User: What is the target, and where does the binder sit?

Advisor: It is an AraC family transcriptional regulator from Lachnospiraceae, possibly just one domain. The site is a mostly helical surface where aromatic and other hydrophobic side chains lie among polar and acidic ones.

User: The binder is a nanobody, and both chains are numbered sequentially.

Target: MPDLTKHNIPVAVINIIEWIRLYYNQPLTVQELAEMFGYNPTYLSSLFKKYTGYPLINYINRTRIAISKNLLINDITLKVRTIGKLCGFQDEKLFMKVFKKIEGITPTQYRDTFSHKHMNR

Starting nanobody: QVQLQESGGGLVQAGGSLRLSCAASERSLKLYAVGWFRQAPGREREFLAQILPYGGKTYYAESVKDRTTISRDNAKNTVYLEMNNLNADDTGIYFCAAERPRFSRPRGEYDYWGQGTQVTVSS

The two are predicted to dock like this:
């Protein structure tokens, strides 16, 4: 999580980060988040990239992938497609594509590689 | 700003049901916690029900929970209150209210209020 206290980060960016943490598994849209603060969606996404390093939609996807990694290794009985849905992805293909883009390996490969490190999961 | 408009009030017979609507303009209500309240003449405004953002969790006042349902239709930008088994004590002005998006759990601090819709229960 970026250090939100060091750089005079706009309140809108801080608030949207926290909103995403609360509601990552819901149908978030950049347009509706921008409207919450009275911003143009393109401007908000650029603002997000400036302060977080990622456009807003990519930040949402990265948050979802981070949660999915936890589910993959801590609940080995959950199917990969179910984990994608629980994390807010509309379909399994999108989840797999975004996961591999961010992590470099598939969700199944991630689970196979890292589940041994959690001993009781 | 969020502008809220209640509808569906009017005269209802005792034992009957009501279905109130809370529609918003200019903003998407799905981002807001929305509550329903009522106020009888000479009494304080009473909380009835709350629904959290999106297709979120619902909460009800104990006095009405067994006969009340709050729901939302995000495609219509509308939140509903349904209440069954009405009696004379249900007479009053019914308000919907919205809490601005928060960075923690909603606190029940509603920032935007509708003008209210009158419900009158006759015997």
């Amino acid at each position: 999580m970026p250090d939100l206290t060091k750089h005079n980060i706009p309140v809108a960016v801080i608030n949207i980060i926290e909103w995403i943490r609360l509601y990552y598994n819901q149908p978030l849209t950049v347009q509706e988040l921008a409207e919450m603060f009275g911003y143009n969606p393109t401007y908000l996404s650029s603002l997000f990239k400036k302060y977080t390093g990622y456009p807003l939609i990519n930040y949402i996807n990265r948050t979802r992938i981070a949660i999915s990694k936890n589910l993959l290794i801590n609940d080995i009985t959950l199917k990969v497609r179910t984990i994608g849905k629980l994390c807010g992805f509309q379909d399994e293909k999108l989840f797999m594509k975004v996961f591999k883009k961010i992590e470099g390996i598939t969700p199944t490969q991630y689970r196979d590689t890292f589940s041994h490190k959690h001993m009781n999961r | 700003q969020v502008q809220l408009q209640e509808s569906g009030g009017g005269l209802v017979q005792a034992g009957g049901s009501l279905r109130l609507s809370c529609a918003a303009s200019e903003r998407s209500l799905k981002l807001y916690a929305v509550g329903w309240f009522r106020q009888a003449p000479g009494r304080e405004r009473e909380f009835l029900a709350q629904i959290l953002p999106y297709g979120g969790k619902t909460y009800y006042a104990e006095s009405v929970k067994d006969r009340t349902t709050i729901s939302r239709d995000n495609a219509k930008n509308t939140v509903y209150l349904e209440m069954n088994n009405l009696n004379a004590d249900d007479t009053g002005i019914y308000f919907c209210a919205a809490e601005r998006p928060r960075f923690s759990r909603p606190r029940g601090e509603y920032d935007y209020w509708g003008q209210g819709t009158q419900v009158t229960v006759s015997s």

How do they meet?

Advisor: The binder's K30 forms a salt bridge with the target's E32. Its L31, P53, Y54 and P101 surround the target's W19, and its F103 lies against the target's N15 and F37. Every structure and outcome here is a prediction, with no measured affinity behind it. Each mutant is compared with the reference, the best design so far.

User: What happens with Y to N at position 54, R to K at 102 and F to D at 103?

Advisor: Binding is predicted to weaken sharply, and the mutant has no reliable placement. The binder's Y54 hydrogen-bonds to the target's W19 and contacts Y23, Q26, P27 and L28. Removing both its ring and F103's probably costs hydrophobic contact, though no swap is isolated.

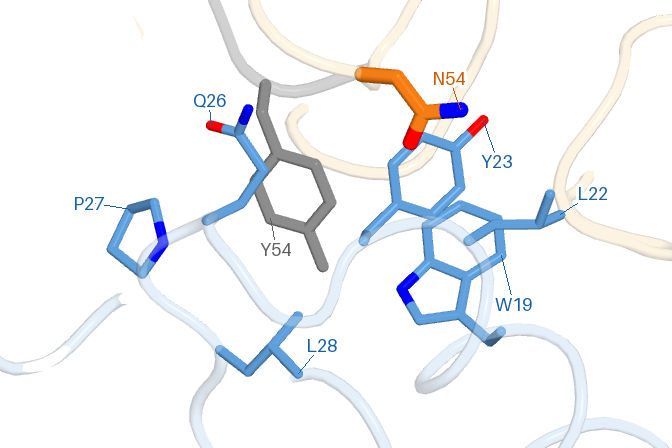
Y to N at position 54, overlaid on the reference pose near W19 and Y23, with the old side chain gray, the new one orange and target residues blue. In every panel, a dashed line is a polar contact in that particular model; the text goes by what most predictions agree on, which may be fewer bonds.

User: And K to E at position 30, P to K at 101 and P to N at 106?

Advisor: A large predicted loss, with no dependable pose. Glutamate would face the target's E32 with like charge, and lysine would bring a charge beside its W19 and M36. Either could hurt.

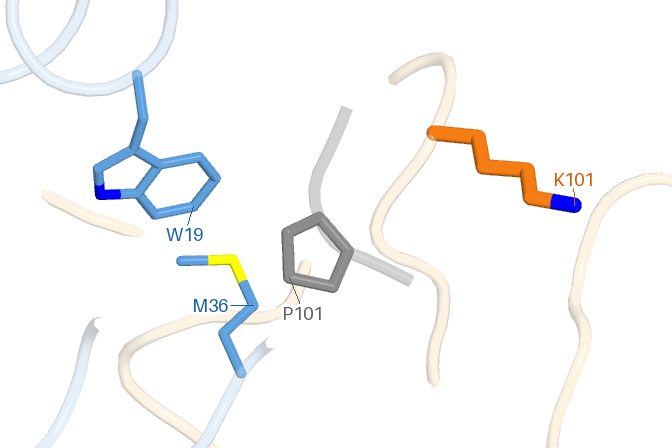
P to K at position 101, overlaid on the reference pose beside the target's W19 and M36.

User: What about L to R at position 31, R to T at 102 and S to A at 104?

Advisor: By the model, this mutant is far less likely to bind, and its position is uncertain. The binder's L31 rests against the target's W19, E32 and M36, a partly greasy patch that may suit arginine poorly. The other two positions make only glancing contact in the reference.

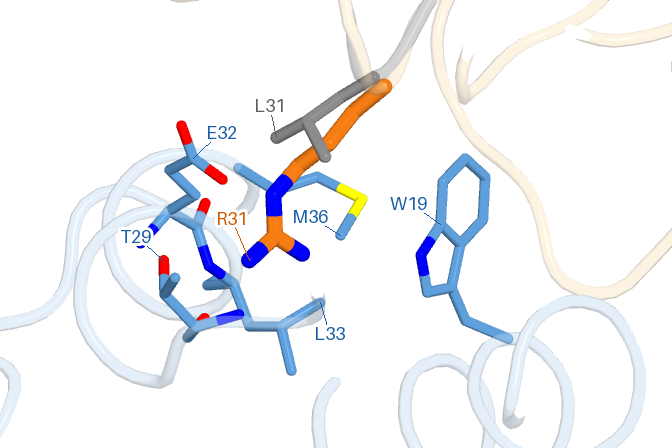
L to R at position 31, overlaid on the reference pose near the target's W19, E32 and M36.

User: S to N at position 28, by itself?

Advisor: Predicted binding is essentially unchanged, so the reference stays. Serine grazes the target's E32, while asparagine hydrogen-bonds to it. Such a bond may merely replace one to water.

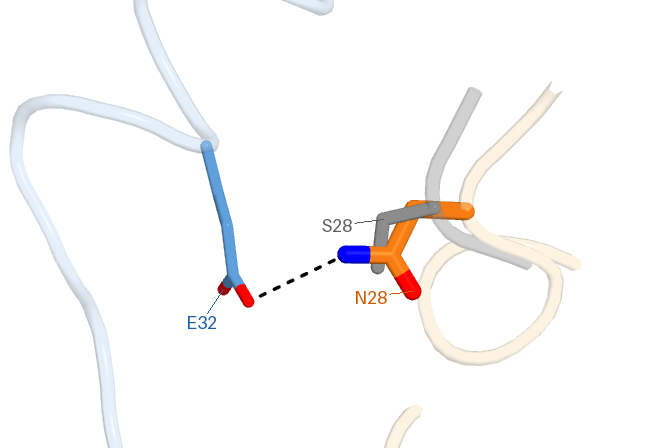
S to N at position 28, beside the target's E32.

User: Y to F at position 54?

Advisor: This is predicted to destabilize the complex greatly, leaving no trustworthy pose. Phenylalanine keeps the ring and lacks only the hydroxyl, which suggests that the hydrogen bond to the target's W19 matters.

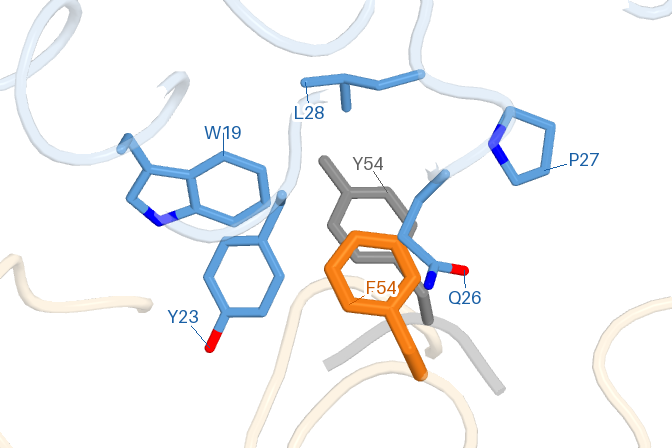
Y to F at position 54, with the target's W19, Y23 and Q26.

User: P to F at position 53 with Y to N at 54?

Advisor: The modelled interaction gets much weaker, and the binder finds no settled position. Both original residues lie against the target's W19 and Y23. A new ring at 53 apparently cannot make up for the tyrosine.

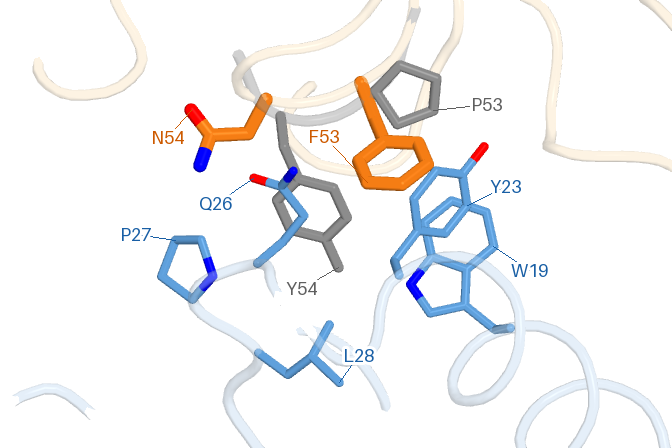
P to F at position 53 and Y to N at 54, overlaid on the reference pose near the target's W19 and Y23.

User: P to T at position 53 with Y to K at 54?

Advisor: The predicted loss is large, with the docking unresolved. Proline's rigidity and tyrosine's flat face both go, plausibly loosening the fit against the target's W19 and Y23.

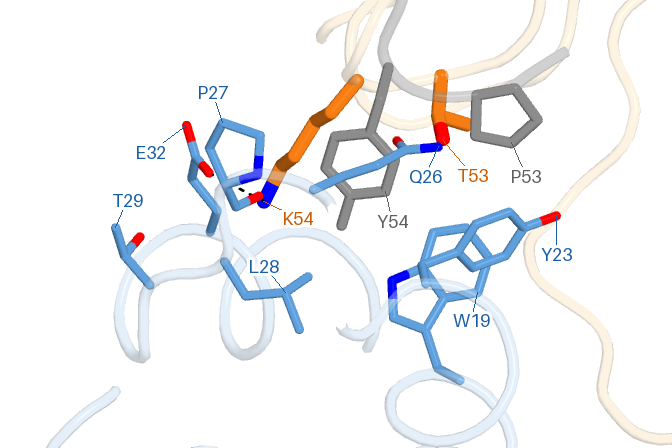
P to T at position 53 and Y to K at 54, near the target's W19, Y23 and Q26.

User: Y to M at position 54?

Advisor: The mutant is much less likely to bind, by the model, and has no clear pose. Methionine offers neither ring nor hydroxyl to the target's W19, so hydrophobicity alone seems insufficient.

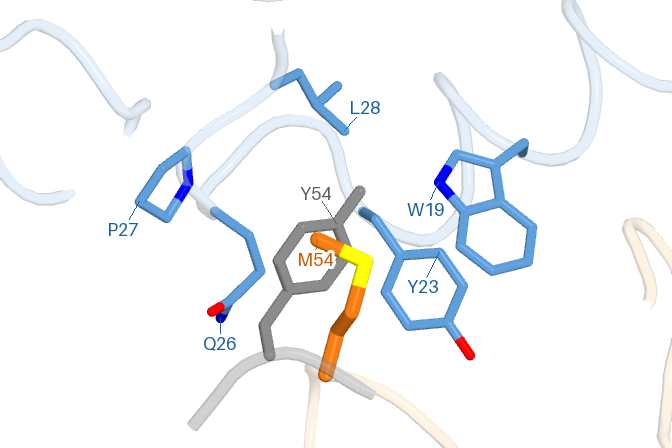
Y to M at position 54, with the target's W19, Y23 and L28.

User: Y to F at position 54, R to A at 100 and S to R at 104?

Advisor: Binding is predicted to weaken, though less than with F54 alone. The placement remains uncertain. In the reference, the binder's R100 has no steady contact and its S104 only brushes the target's L22, so the contacts don't explain the milder loss.

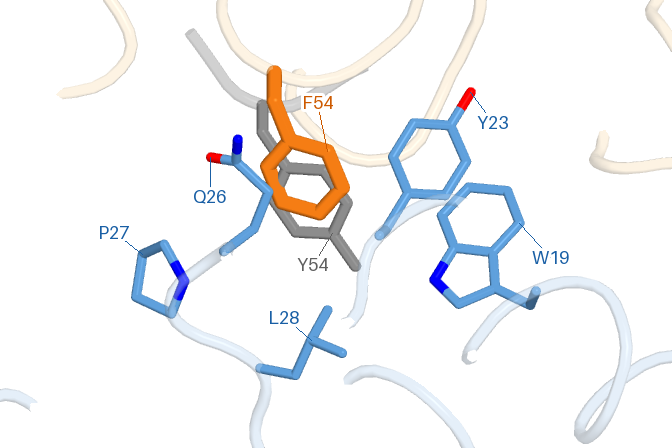
Y to F at position 54, near the target's W19, Y23 and P27.

User: S to K at position 28, L to W at 31 and L to E at 52?

Advisor: A predicted gain, and this becomes the reference. W31 trades leucine's contact with the target's W19 for E35, while keeping E32 and M36. K28 grazes the target's E35, and E52 comes just within reach of its Y23. The binder's R27 gains a hydrogen bond to M36's backbone, and F103's backbone gains one to N15, while Y54 leaves P27 and L28. The broader ring may help, but the three swaps share the credit.

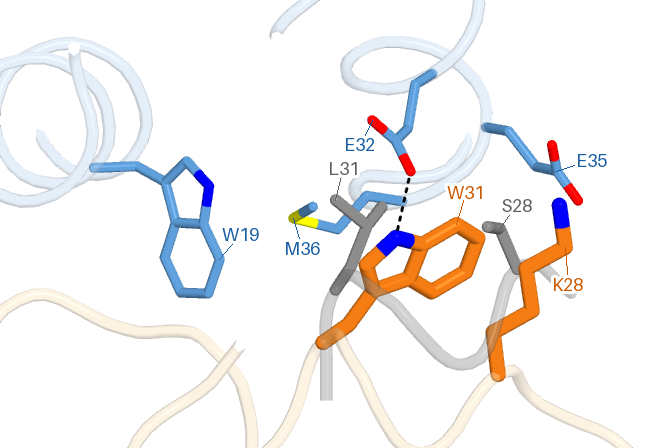
L to W at position 31 and S to K at 28, near the target's E32, E35 and M36.

User: P to M at position 53, Y to F at 54 and R to Y at 102?

Advisor: The complex is predicted to be far less stable, with no convincing arrangement. The hydroxyl at 54 is gone again, which could suffice, so the other swaps are hard to judge.

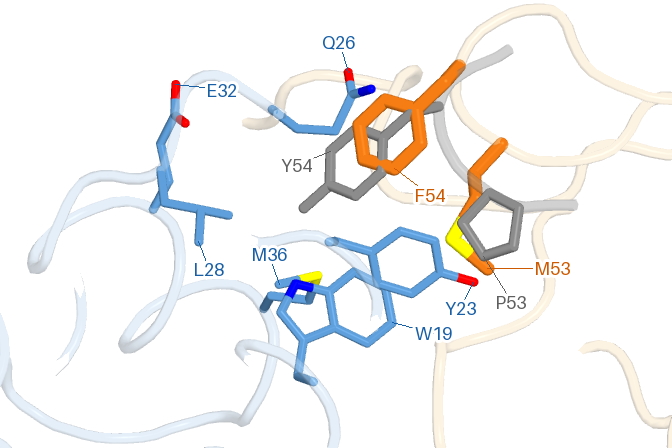
P to M at position 53 and Y to F at 54, beside the target's W19 and Y23.

User: P to I at position 101 with S to G at 104?

Advisor: The modelled interaction gets stronger, and both swaps carry forward. Proline sits against the target's W19, M36 and F37, whereas isoleucine only skims W19, L22 and Y23. Position 104 has no steady contact before or after. These contacts don't explain the gain; a more flexible CDR3 loop may settle better.

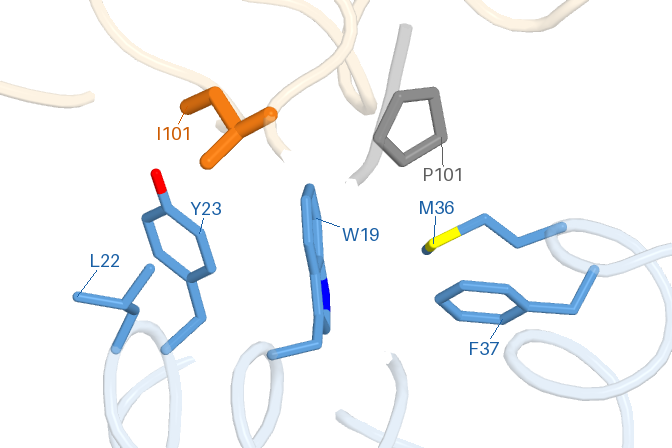
P to I at position 101, among the target's W19, L22, Y23 and M36.

User: Y to P at position 54, R to F at 100 and F to W at 103?

Advisor: Predicted binding drops steeply, and no pose is secure. In the current reference, the binder's R100 hydrogen-bonds to the backbone of the target's M36, and its F103 lies against I14 and E18. Both are altered along with Y54, so the cause could be shared.

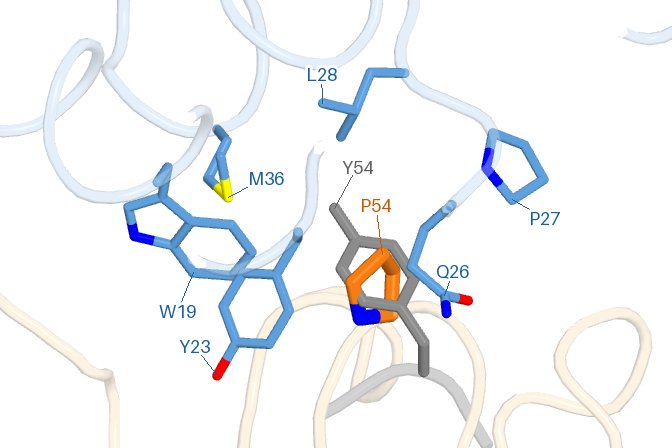
Y to P at position 54, near the target's W19, Y23 and Q26.

User: R to L at position 102?

Advisor: This is predicted to strengthen binding, and it becomes the reference. Arginine hardly reaches the target's N15, while leucine nestles against it. A compact, uncharged side chain seems to fit better there.

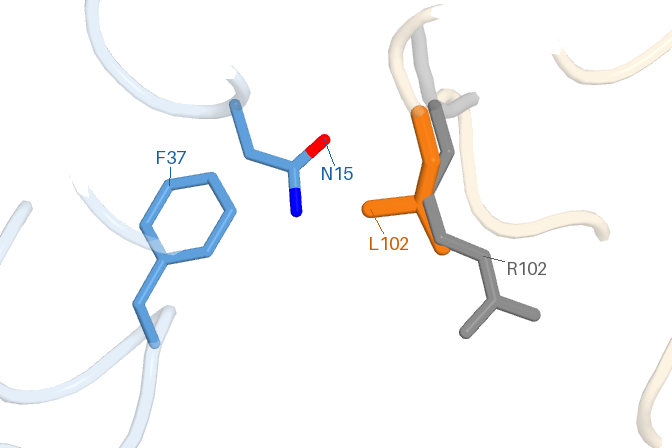
R to L at position 102, with the target's N15 and F37.

User: R to L at position 27, W to D at 31 and Y to S at 54?

Advisor: A large predicted loss, without a reliable pose. Leucine cannot reproduce R27's hydrogen bonds to the backbone of the target's E35 and M36. Aspartate would put negative charge near its E32 and E35, and serine lacks tyrosine's reach.

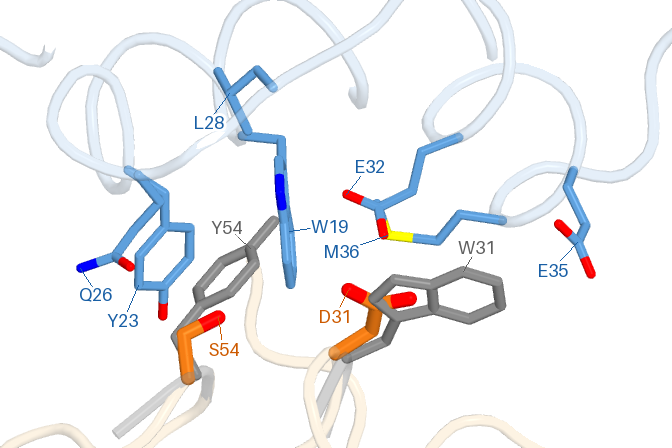
W to D at position 31 and Y to S at 54, overlaid on the reference pose near the target's W19, E32 and E35.

User: Y to R at position 54?

Advisor: By the model, binding becomes far less likely, and the placement is unclear. Arginine is long and can donate hydrogen bonds, but its charge and shape apparently cannot replace tyrosine against the target's W19 and Y23.

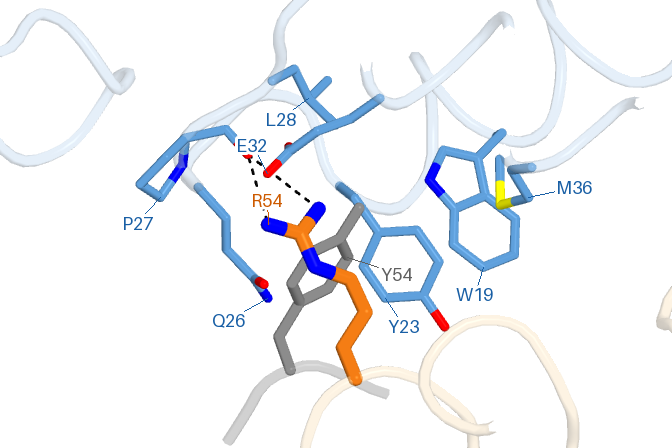
Y to R at position 54, with the target's W19, Y23 and Q26.

User: W to F at position 31, Y to Q at 54 and F to V at 103?

Advisor: The modelled interaction gets much weaker, although all three positions keep their target neighbours. Q54 lacks the hydrogen bond to the target's W19, and the binder's R27 loses its hold on E35 and M36. Its K28 gains a salt bridge to E35 and its R100 a bond to M36's backbone, but these apparently fail to compensate.

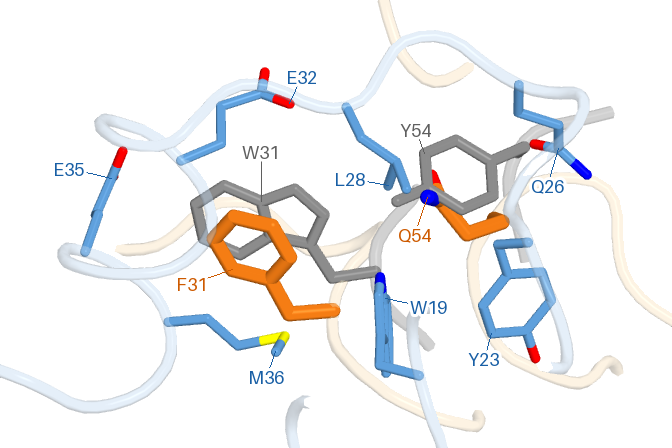
Y to Q at position 54 and W to F at 31, near the target's W19, Y23, E32 and M36.

User: I to T at position 101, L to E at 102 and F to L at 103?

Advisor: Together they are predicted to destabilize the complex severely. T101 only grazes the target's W19, and E102 meets F37 instead of N15. L103 loses phenylalanine's contacts with I14 and E18 and the backbone bond to N15. The binder's R27 also loses part of its grip. The thinner CDR3 contact is a plausible cause.

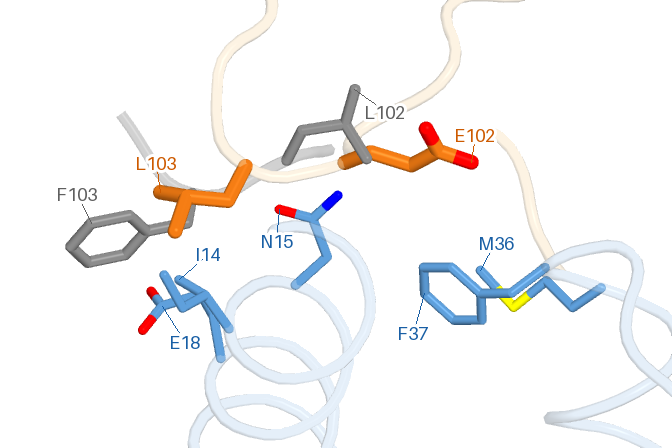
L to E at position 102 and F to L at 103, near the target's I14, N15, E18 and F37.

User: Which design comes out best?

Advisor: The one carrying K28, W31, E52, I101, L102 and G104. It is predicted to bind far better than the start, with moderate confidence in its interface.

Final nanobody: QVQLQESGGGLVQAGGSLRLSCAASERKLKWYAVGWFRQAPGREREFLAQIEPYGGKTYYAESVKDRTTISRDNAKNTVYLEMNNLNADDTGIYFCAAERILFGRPRGEYDYWGQGTQVTVSS

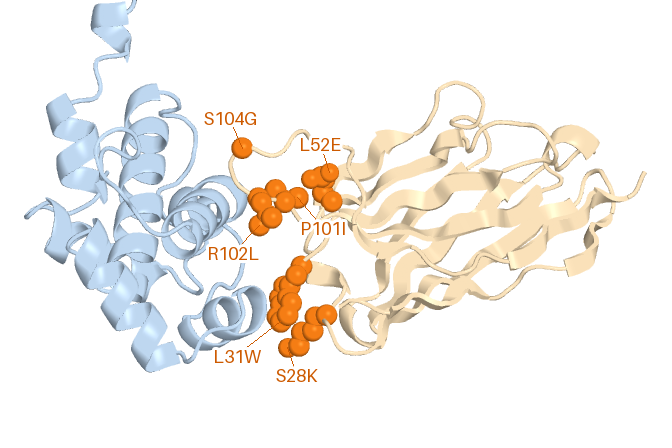
The final complex, with the target pale blue, the binder pale orange and side chains that differ from the start as orange spheres.

User: What does this target want from a binder?

Advisor: The predictions favor tyrosine at binder position 54, hydrogen-bonded to the target's W19, with P53 beside it against W19 and Y23. In CDR1 they favor a broad ring at 31 across the target's E32, E35 and M36, lysine at 30 paired with E32, and arginine at 27 bonding to the backbone of E35 and M36. In CDR3 they favor leucine at 102 against the target's N15, and phenylalanine at 103 against I14 and E18.

They disfavor every replacement tried for Y54, even phenylalanine. Acidic residues at 30 or 31 and smaller side chains at 103 also look best avoided, though those swaps appear only in combination with others.